Engineer: The target is ribonuclease P protein component 4, from Archaea. What is the site like?

Analyst: It combines helices, strands and loops, with both hydrophobic and charged side chains. All structures and outcomes here are computed, not measured.

Engineer: The target sequence is MNQRKKYAQRIARERIKILFSLAQERALEGDEELARRYVEHMVNLSKKYNVRIPRDMKRMYCKKCHTFLLPGKTAQVRLKKGKVVIKCLRCGAYKRYVYRK

The starting nanobody is QVQLQESGGGLVQAGGSLRLSCAASGRTDDIYSMGWFRQAPGKEREFVAAIGLLFNITKYVDSVKGRFTISRDNSKNTVYLEMNSLKPEDTAVYYCGAPDKNTYRFYREELYAYWGQGTQVTVSS

Predicted starting complex, target first:
Amino acid sequence: MNQRKKYAQRIARERIKILFSLAQERALEGDEELARRYVEHMVNLSKKYNVRIPRDMKRMYCKKCHTFLLPGKTAQVRLKKGKVVIKCLRCGAYKRYVYRK
Amino acid sequence: QVQLQESGGGLVQAGGSLRLSCAASGRTDDIYSMGWFRQAPGKEREFVAAIGLLFNITKYVDSVKGRFTISRDNSKNTVYLEMNSLKPEDTAVYYCGAPDKNTYRFYREELYAYWGQGTQVTVSS
Repeated sequence: MNQRKKYAQRIARERIKILFSLAQERALEGDEELARRYVEHMVNLSKKYNVRIPRDMKRMYCKKCHTFLLPGKTAQVRLKKGKVVIKCLRCGAYKRYVYRK
Repeated sequence: QVQLQESGGGLVQAGGSLRLSCAASGRTDDIYSMGWFRQAPGKEREFVAAIGLLFNITKYVDSVKGRFTISRDNSKNTVYLEMNSLKPEDTAVYYCGAPDKNTYRFYREELYAYWGQGTQVTVSS
């Protein structure tokens, strides 16, 4: 295995965690545009270094417009028989996942 | 009806650590987030930290950032507050609570419908 590539991917994963935390903090403080820019940066790191963004983080932003998803502000979140249905209120995109886990 | 039960409080020296737990029971399908508030003698109750149970959105009051960590177990019925680098100013009764609606404003006390009885945390110098 290429040790340089493995090291770079480890750093990228750490930076993605930091950017996610910043995006969440900015969104909760009402700075929606800056939160979106942090999401865009973490997505770009994921592409550049070919590292996956954790599923728990992917659920928290809109794949289409990169808006950080906040229930009742930027997202409509409904629970339907063990499934979570999320609508982005900025671009209208939908996502869903099984709630049980 | 949702019941919340805190545990893990106690006496600790400054610089020490404690882990608080809050277990939810009853109609837990009716809660979407859980939070911690604290009230020191002679002060108003203040927000400490909260976490969303469908989303892992977290928020902390500035005075505990970097020292406290809120988390939950996989069941989503128990929330933890890991308190590190404790200071005498952290001495308070800590209350666990939950809003009855899915809201990102889980730092606002007036939106909370369910409360535990509180657990005492005392940090000695």

Numbering each chain sequentially, how do they meet?

Analyst: In the binder's CDR2, Phe55 lies against target Met60, Leu69, Pro71, Val77 and Ile86, and Ile57 against Gln24, Leu28 and Met60. In CDR3, Tyr104 covers target Leu28, Leu70 and Lys73, with a backbone hydrogen bond to Pro71. This design is the first reference, the best so far, on which each trial builds.

Engineer: What does F55T+Y104R do?

Analyst: It is predicted to bind worse, and no reliable pose emerges. Removing both aromatic rings probably costs hydrophobic contact, though their separate effects are unknown.

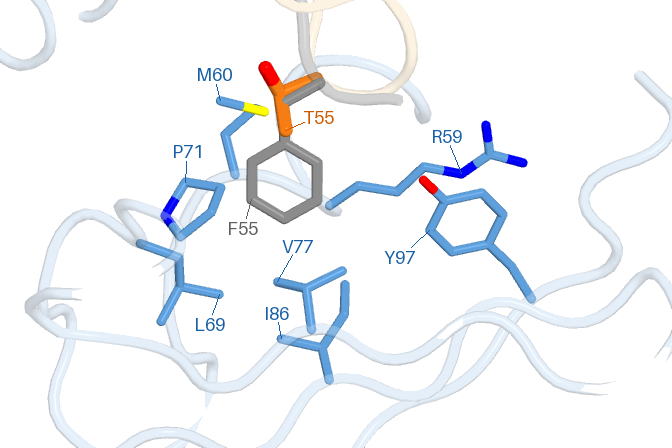
F55T laid onto the reference pose near target Met60, Pro71 and Ile86, with the old side chain gray, the new orange and target residues blue. Here and below, any dashes link polar atoms that lie close in one sampled model; the text goes by what most predictions agree on, which may be fewer bonds.

Engineer: And L54P+F55V+N56L+T58G?

Analyst: These are predicted to be tolerated, leaving the reference unchanged. The pose shifts: binder Val55 keeps only target Met60, while Pro54 takes over Pro71, Val77 and Ile86, which may compensate. Binder Gly58 loses the backbone hydrogen bond to target Gln24.

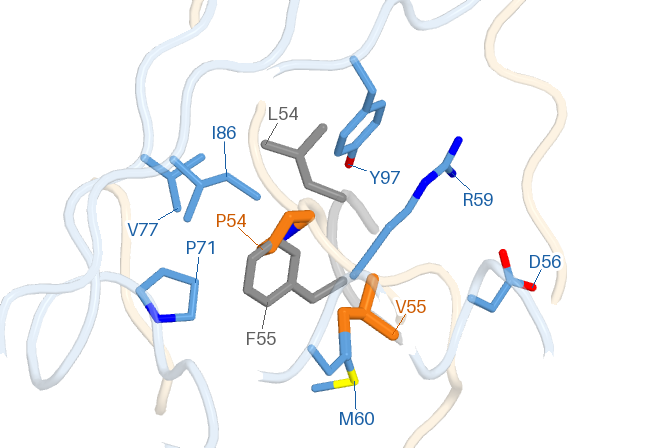
L54P and F55V beside target Met60, Pro71, Val77 and Ile86.

Engineer: What about I57L+T58I?

Analyst: The pair is predicted to bind far better and becomes the reference. Binder Leu57 keeps isoleucine's contacts and adds target Leu70, while Ile58 retains the backbone bond to Gln24. The added hydrophobic contact may explain the gain, but both edits arrive together.

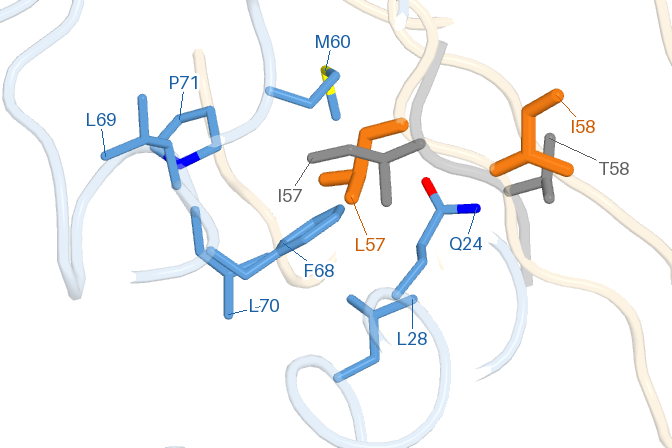
I57L and T58I near target Gln24, Leu28, Met60 and Leu70.

Engineer: What if L57I alone follows?

Analyst: That is predicted to be severely damaging. Binder Ile57 meets target Pro71 but loses Gln24 and Leu70. Leucine branches farther from the backbone than isoleucine, a shape that apparently suits this hollow.

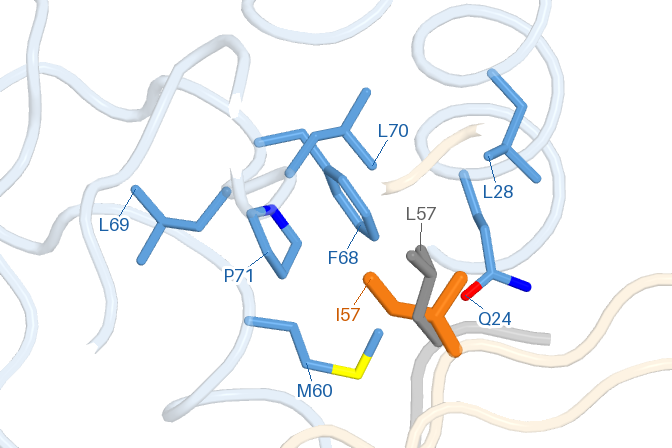
L57I among target Gln24, Leu28, Leu70 and Pro71.

Engineer: How does N56I fare?

Analyst: It is computed to be unfavorable. Binder Asn56 only grazes the target, whereas isoleucine presses against Phe20, Asp56 and Met60. Neighboring binder Leu57 trades target Leu28 for Phe68 and Pro71, so the added bulk may disturb its seating.

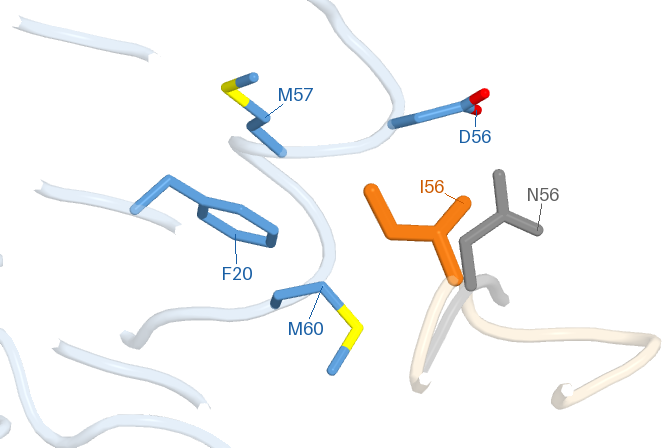
N56I facing target Phe20, Asp56 and Met60.

Engineer: And L53Y, also in CDR2?

Analyst: The variant is predicted to bind worse. The binder's leucine brushes target Tyr99 and the tyrosine brushes Lys101, contacts too faint to explain the loss.

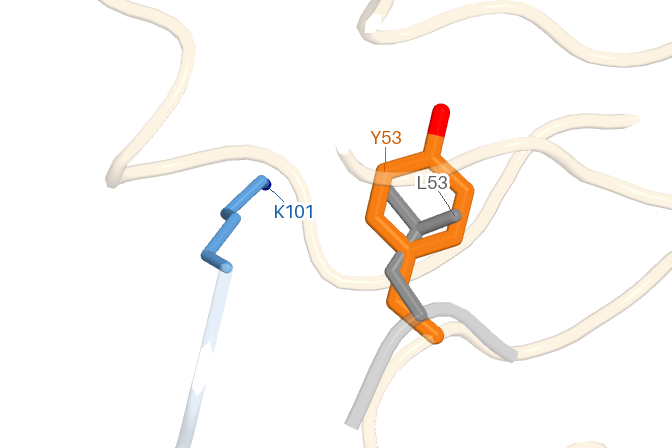
L53Y near target Lys101.

Engineer: What happens with L54F+F55E+T103E+Y107W?

Analyst: Together they are predicted to be very damaging. Binder Phe54 gains hydrophobic contacts and Trp107 reaches target Leu28, while Glu103 stays peripheral. However, binder Glu55 gives up the ring's contacts and sits near target Asp56. Repulsion between those negative charges plausibly contributes.

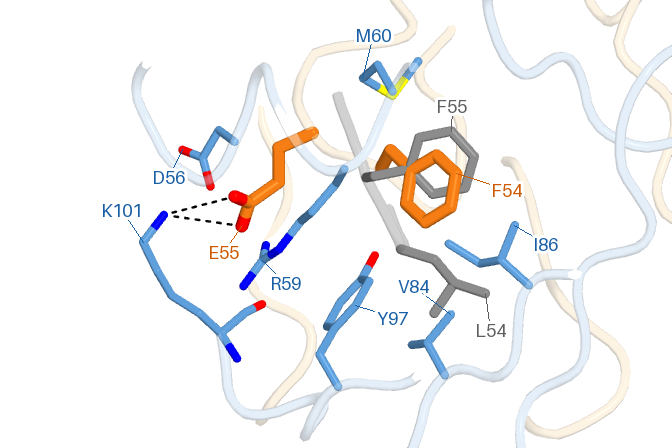
L54F and F55E around target Asp56, Met60, Val84 and Ile86.

Engineer: What does N56G do?

Analyst: It is predicted to be advantageous and joins the reference. Binder Gly56 still skims target Gln24 and Met60 but no longer Asp56. No new contact explains the gain; glycine's backbone freedom may help the loop settle.

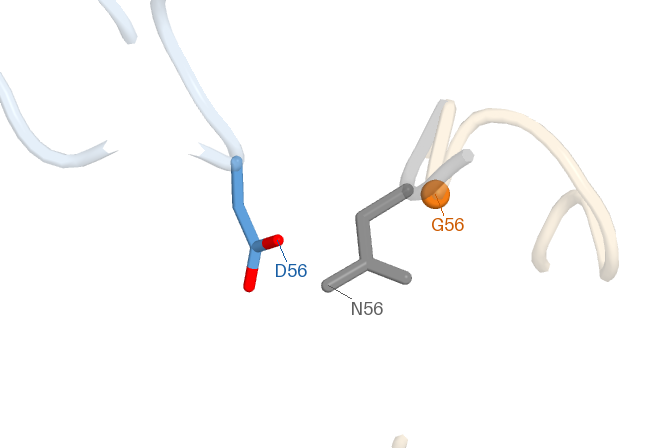
N56G beside target Asp56.

Engineer: How about T28I+Y32N+F55Y+N102L?

Analyst: This variant is predicted to bind much worse. The CDR1 edits make little contact, binder Tyr55 adds a hydrogen bond to target Leu69's backbone, and Leu102 adds Val77. Yet binder Tyr104 loses its backbone bond to target Pro71, which may outweigh those gains.

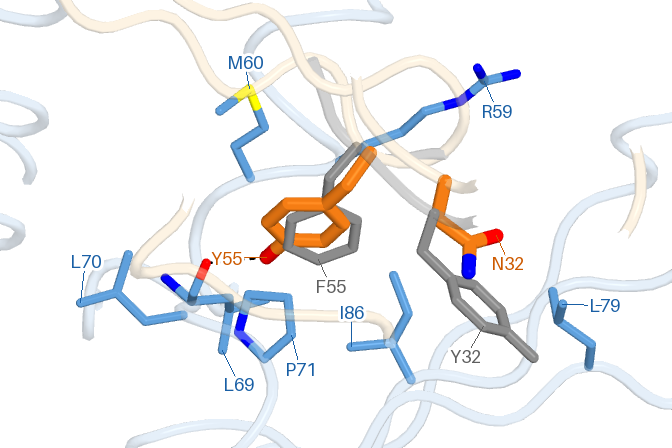
F55Y and Y32N with target Met60, Leu69, Pro71 and Leu79.

Engineer: And I58T+N102F?

Analyst: The pair is computed to be strongly unfavorable, with no dependable placement on the target. Binder Asn102 rests against target Pro71 in the reference, and phenylalanine might crowd that loop, but this trial cannot separate the edits.

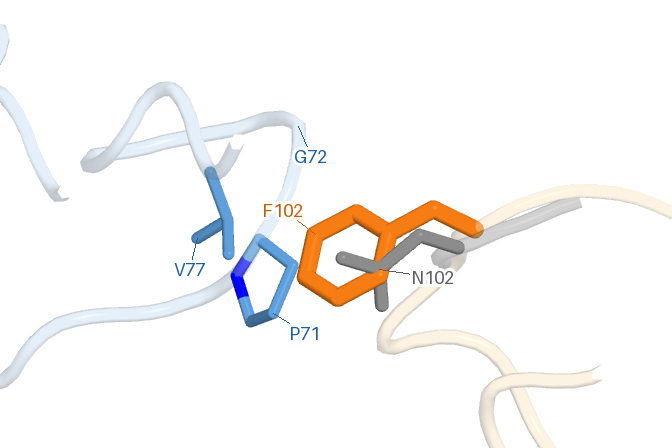
N102F laid onto the reference pose near target Pro71, Gly72 and Val77.

Engineer: What comes of N102E+Y107P?

Analyst: Predicted binding is far worse. Binder Glu102 adds target Gly72 and a hydrogen bond to Val77's backbone, while Pro107 loses tyrosine's faint touch on Leu28. Binder Ile58 also loses its bond to target Gln24, so local gains may come at CDR2's expense.

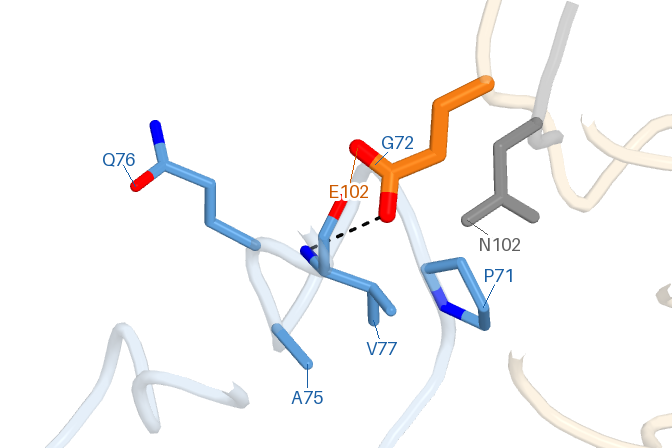
N102E near target Pro71, Gly72 and Val77.

Engineer: And I58T by itself?

Analyst: It is predicted to be tolerated, with no clear change, so Ile58 stays. Binder Thr58 keeps the backbone bond to target Gln24 and adds another hydrogen bond to it. This points to N102F as the problem in their pairing, and supports Leu57 as the source of the earlier large gain.

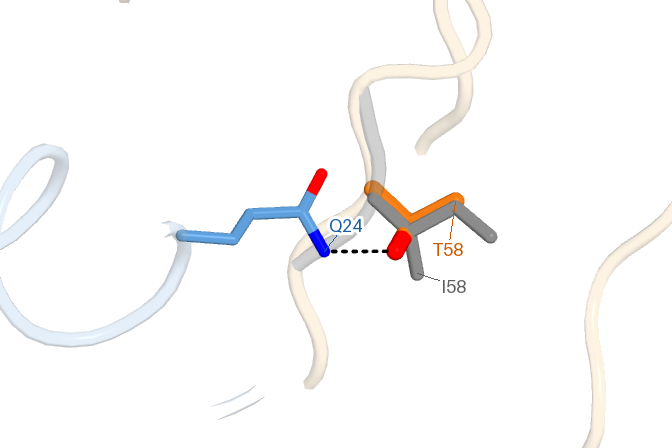
I58T beside target Gln24.

Engineer: What about F55V+N102F?

Analyst: That is predicted to be highly damaging, and the pose becomes uncertain. Valine offers less surface than binder Phe55 to target Met60, Pro71 and Ile86. It was tolerated alongside Pro54, however, and Phe102 is already suspect.

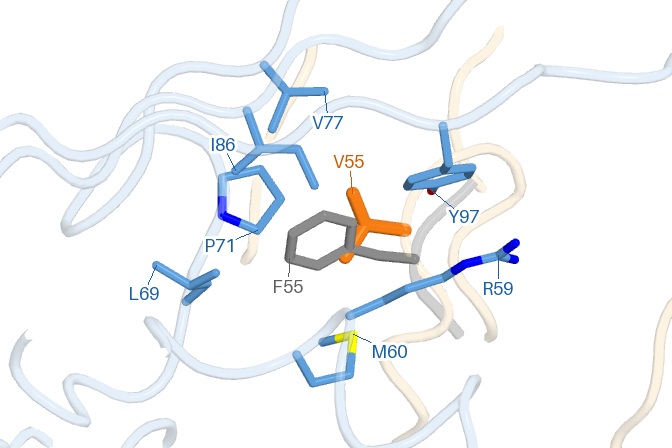
F55V among target Met60, Pro71, Val77 and Ile86.

Engineer: How does T28L+Y104K do?

Analyst: It is predicted to bind far worse, with no trustworthy pose. In the reference, binder Thr28 hardly reaches the target, whereas Tyr104 covers Leu70, Pro71 and Lys73. Swapping that ring for a positive charge near target Lys73 seems the likelier cause.

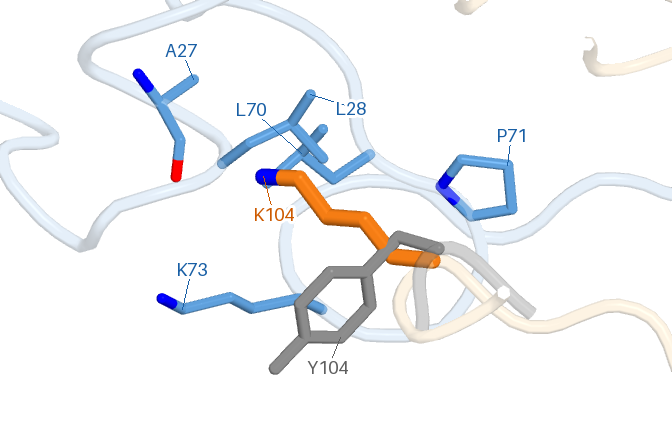
Y104K laid onto the reference pose near target Leu70, Pro71 and Lys73.

Engineer: And Y104L+Y107T?

Analyst: These are computed to be very unfavorable, again without a convincing pose. Binder Tyr107 only brushes target Leu28, so losing Tyr104 may matter more. Leucine is uncharged, which hints that the flat ring itself is useful.

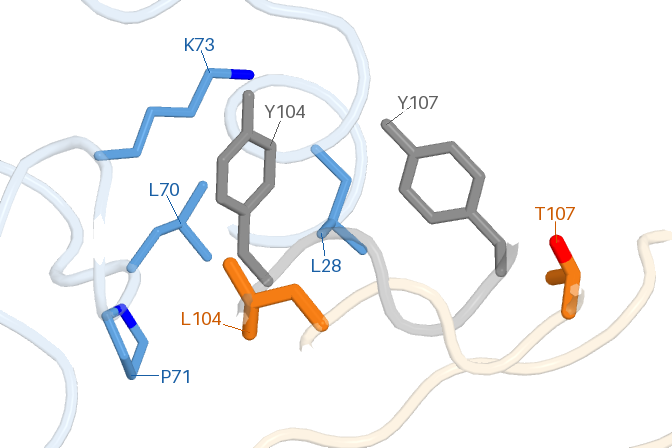
Y104L and Y107T near target Leu28, Leu70, Pro71 and Lys73.

Engineer: What does S33G+G52L+F55L+P99T give?

Analyst: The combination is predicted to bind better and becomes the reference. Binder Leu52 gains target Pro71, and Leu55 holds Met60, Pro71, Val77 and Ile86, exchanging phenylalanine's Leu69 contact for Val77. Binder positions 33 and 99 make no lasting target contact. Better hydrophobic fit is plausible, but no edit earns individual credit.

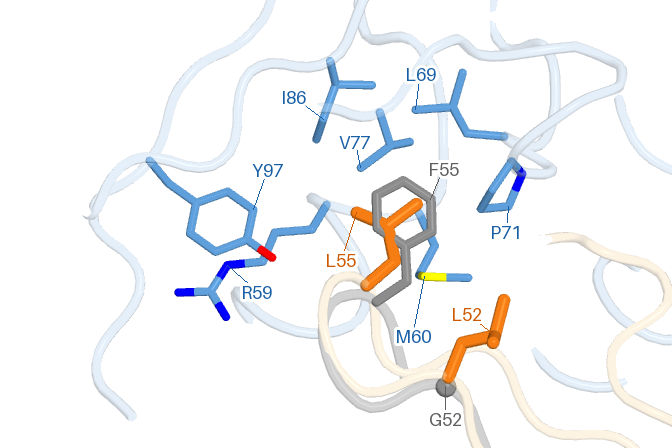
F55L and G52L with target Met60, Pro71, Val77 and Ile86.

Engineer: And L55A?

Analyst: It is predicted to be severely damaging. Binder Ala55 keeps target Met60 but loses Pro71, Val77 and Ile86. A methyl group is presumably too small to fill this patch.

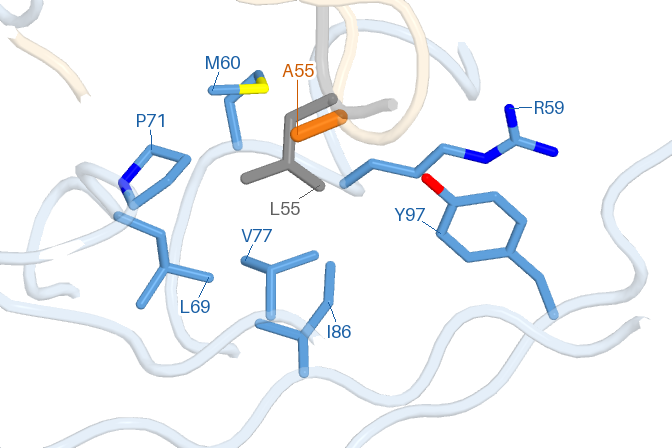
L55A facing target Met60, Pro71, Val77 and Ile86.

Engineer: What about Y32M+L55F+L57F+I58Y?

Analyst: The variant is predicted to bind much worse. Binder Phe55 loses target Met60, Phe57 loses Leu28 and Phe68, and Tyr58 loses the Gln24 bond, while Met32 makes no stable contact. Phe55 served earlier references, so the rings may crowd CDR2 collectively.

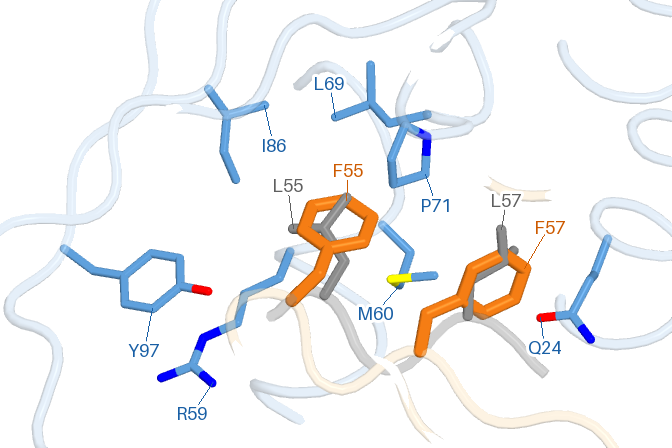
L55F and L57F near target Gln24, Met60, Pro71 and Ile86.

Engineer: How does I31D+I58V+T103W+Y104L fare?

Analyst: It is computed to be strongly unfavorable. The pose shifts, bringing binder Asp31 against target Pro71 and Val77. Binder Val58 keeps its Gln24 bond and Trp103 stays peripheral, but Leu104 lacks tyrosine's backbone bond to target Pro71, and Leu57 loses Leu28 and Leu70. The new CDR1 contacts apparently cannot compensate.

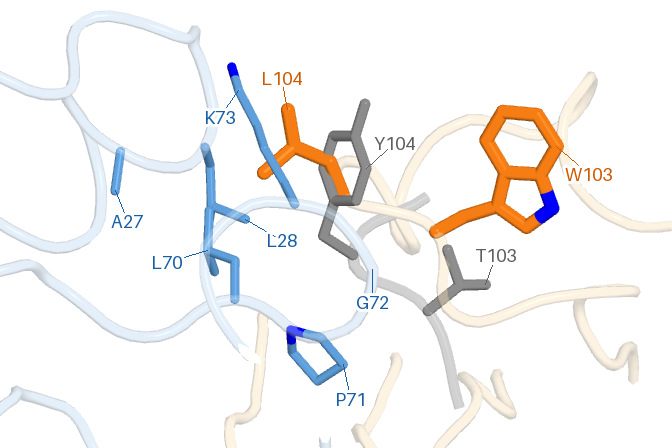
Y104L and T103W near target Leu70, Pro71, Gly72 and Lys73.

Engineer: Which design is best overall?

Analyst: The one carrying S33G+G52L+F55L+N56G+I57L+T58I+P99T, which is predicted to bind far better than the start, with a confidently modelled interface.

Its sequence is QVQLQESGGGLVQAGGSLRLSCAASGRTDDIYGMGWFRQAPGKEREFVAAILLLLGLIKYVDSVKGRFTISRDNSKNTVYLEMNSLKPEDTAVYYCGATDKNTYRFYREELYAYWGQGTQVTVSS

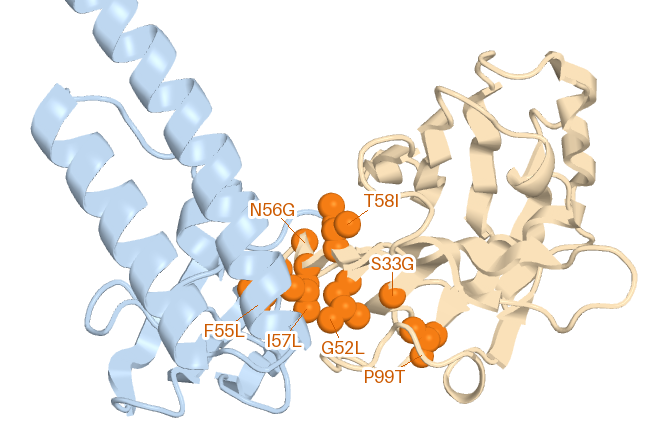
The final complex, target pale blue and binder pale orange, with side chains that differ from the start as orange spheres.

Engineer: So what does this target want from a binder?

Analyst: The predictions favor a hydrophobic CDR2 of the right shape. Binder position 55 wants a substantial nonpolar side chain, leucine in the best design, against target Met60, Pro71, Val77 and Ile86. Position 57 prefers leucine to isoleucine against target Gln24, Leu28, Met60, Phe68 and Leu70, with glycine favored at binder position 56. Binder Leu52 and Leu54 extend the hydrophobic surface, and position 58 bonds to target Gln24 through its backbone, accepting isoleucine or threonine.

In CDR3, the predictions favor keeping Asn102 and Tyr104 against the target loop around Pro71, although their replacements always come with other edits. They disfavor alanine at binder position 55 and isoleucine at 56 and, less certainly, a negative charge at 55, phenylalanine at 102 and clustered rings in CDR2. Extra contacts seem to help little when they displace the ones that carry the interface.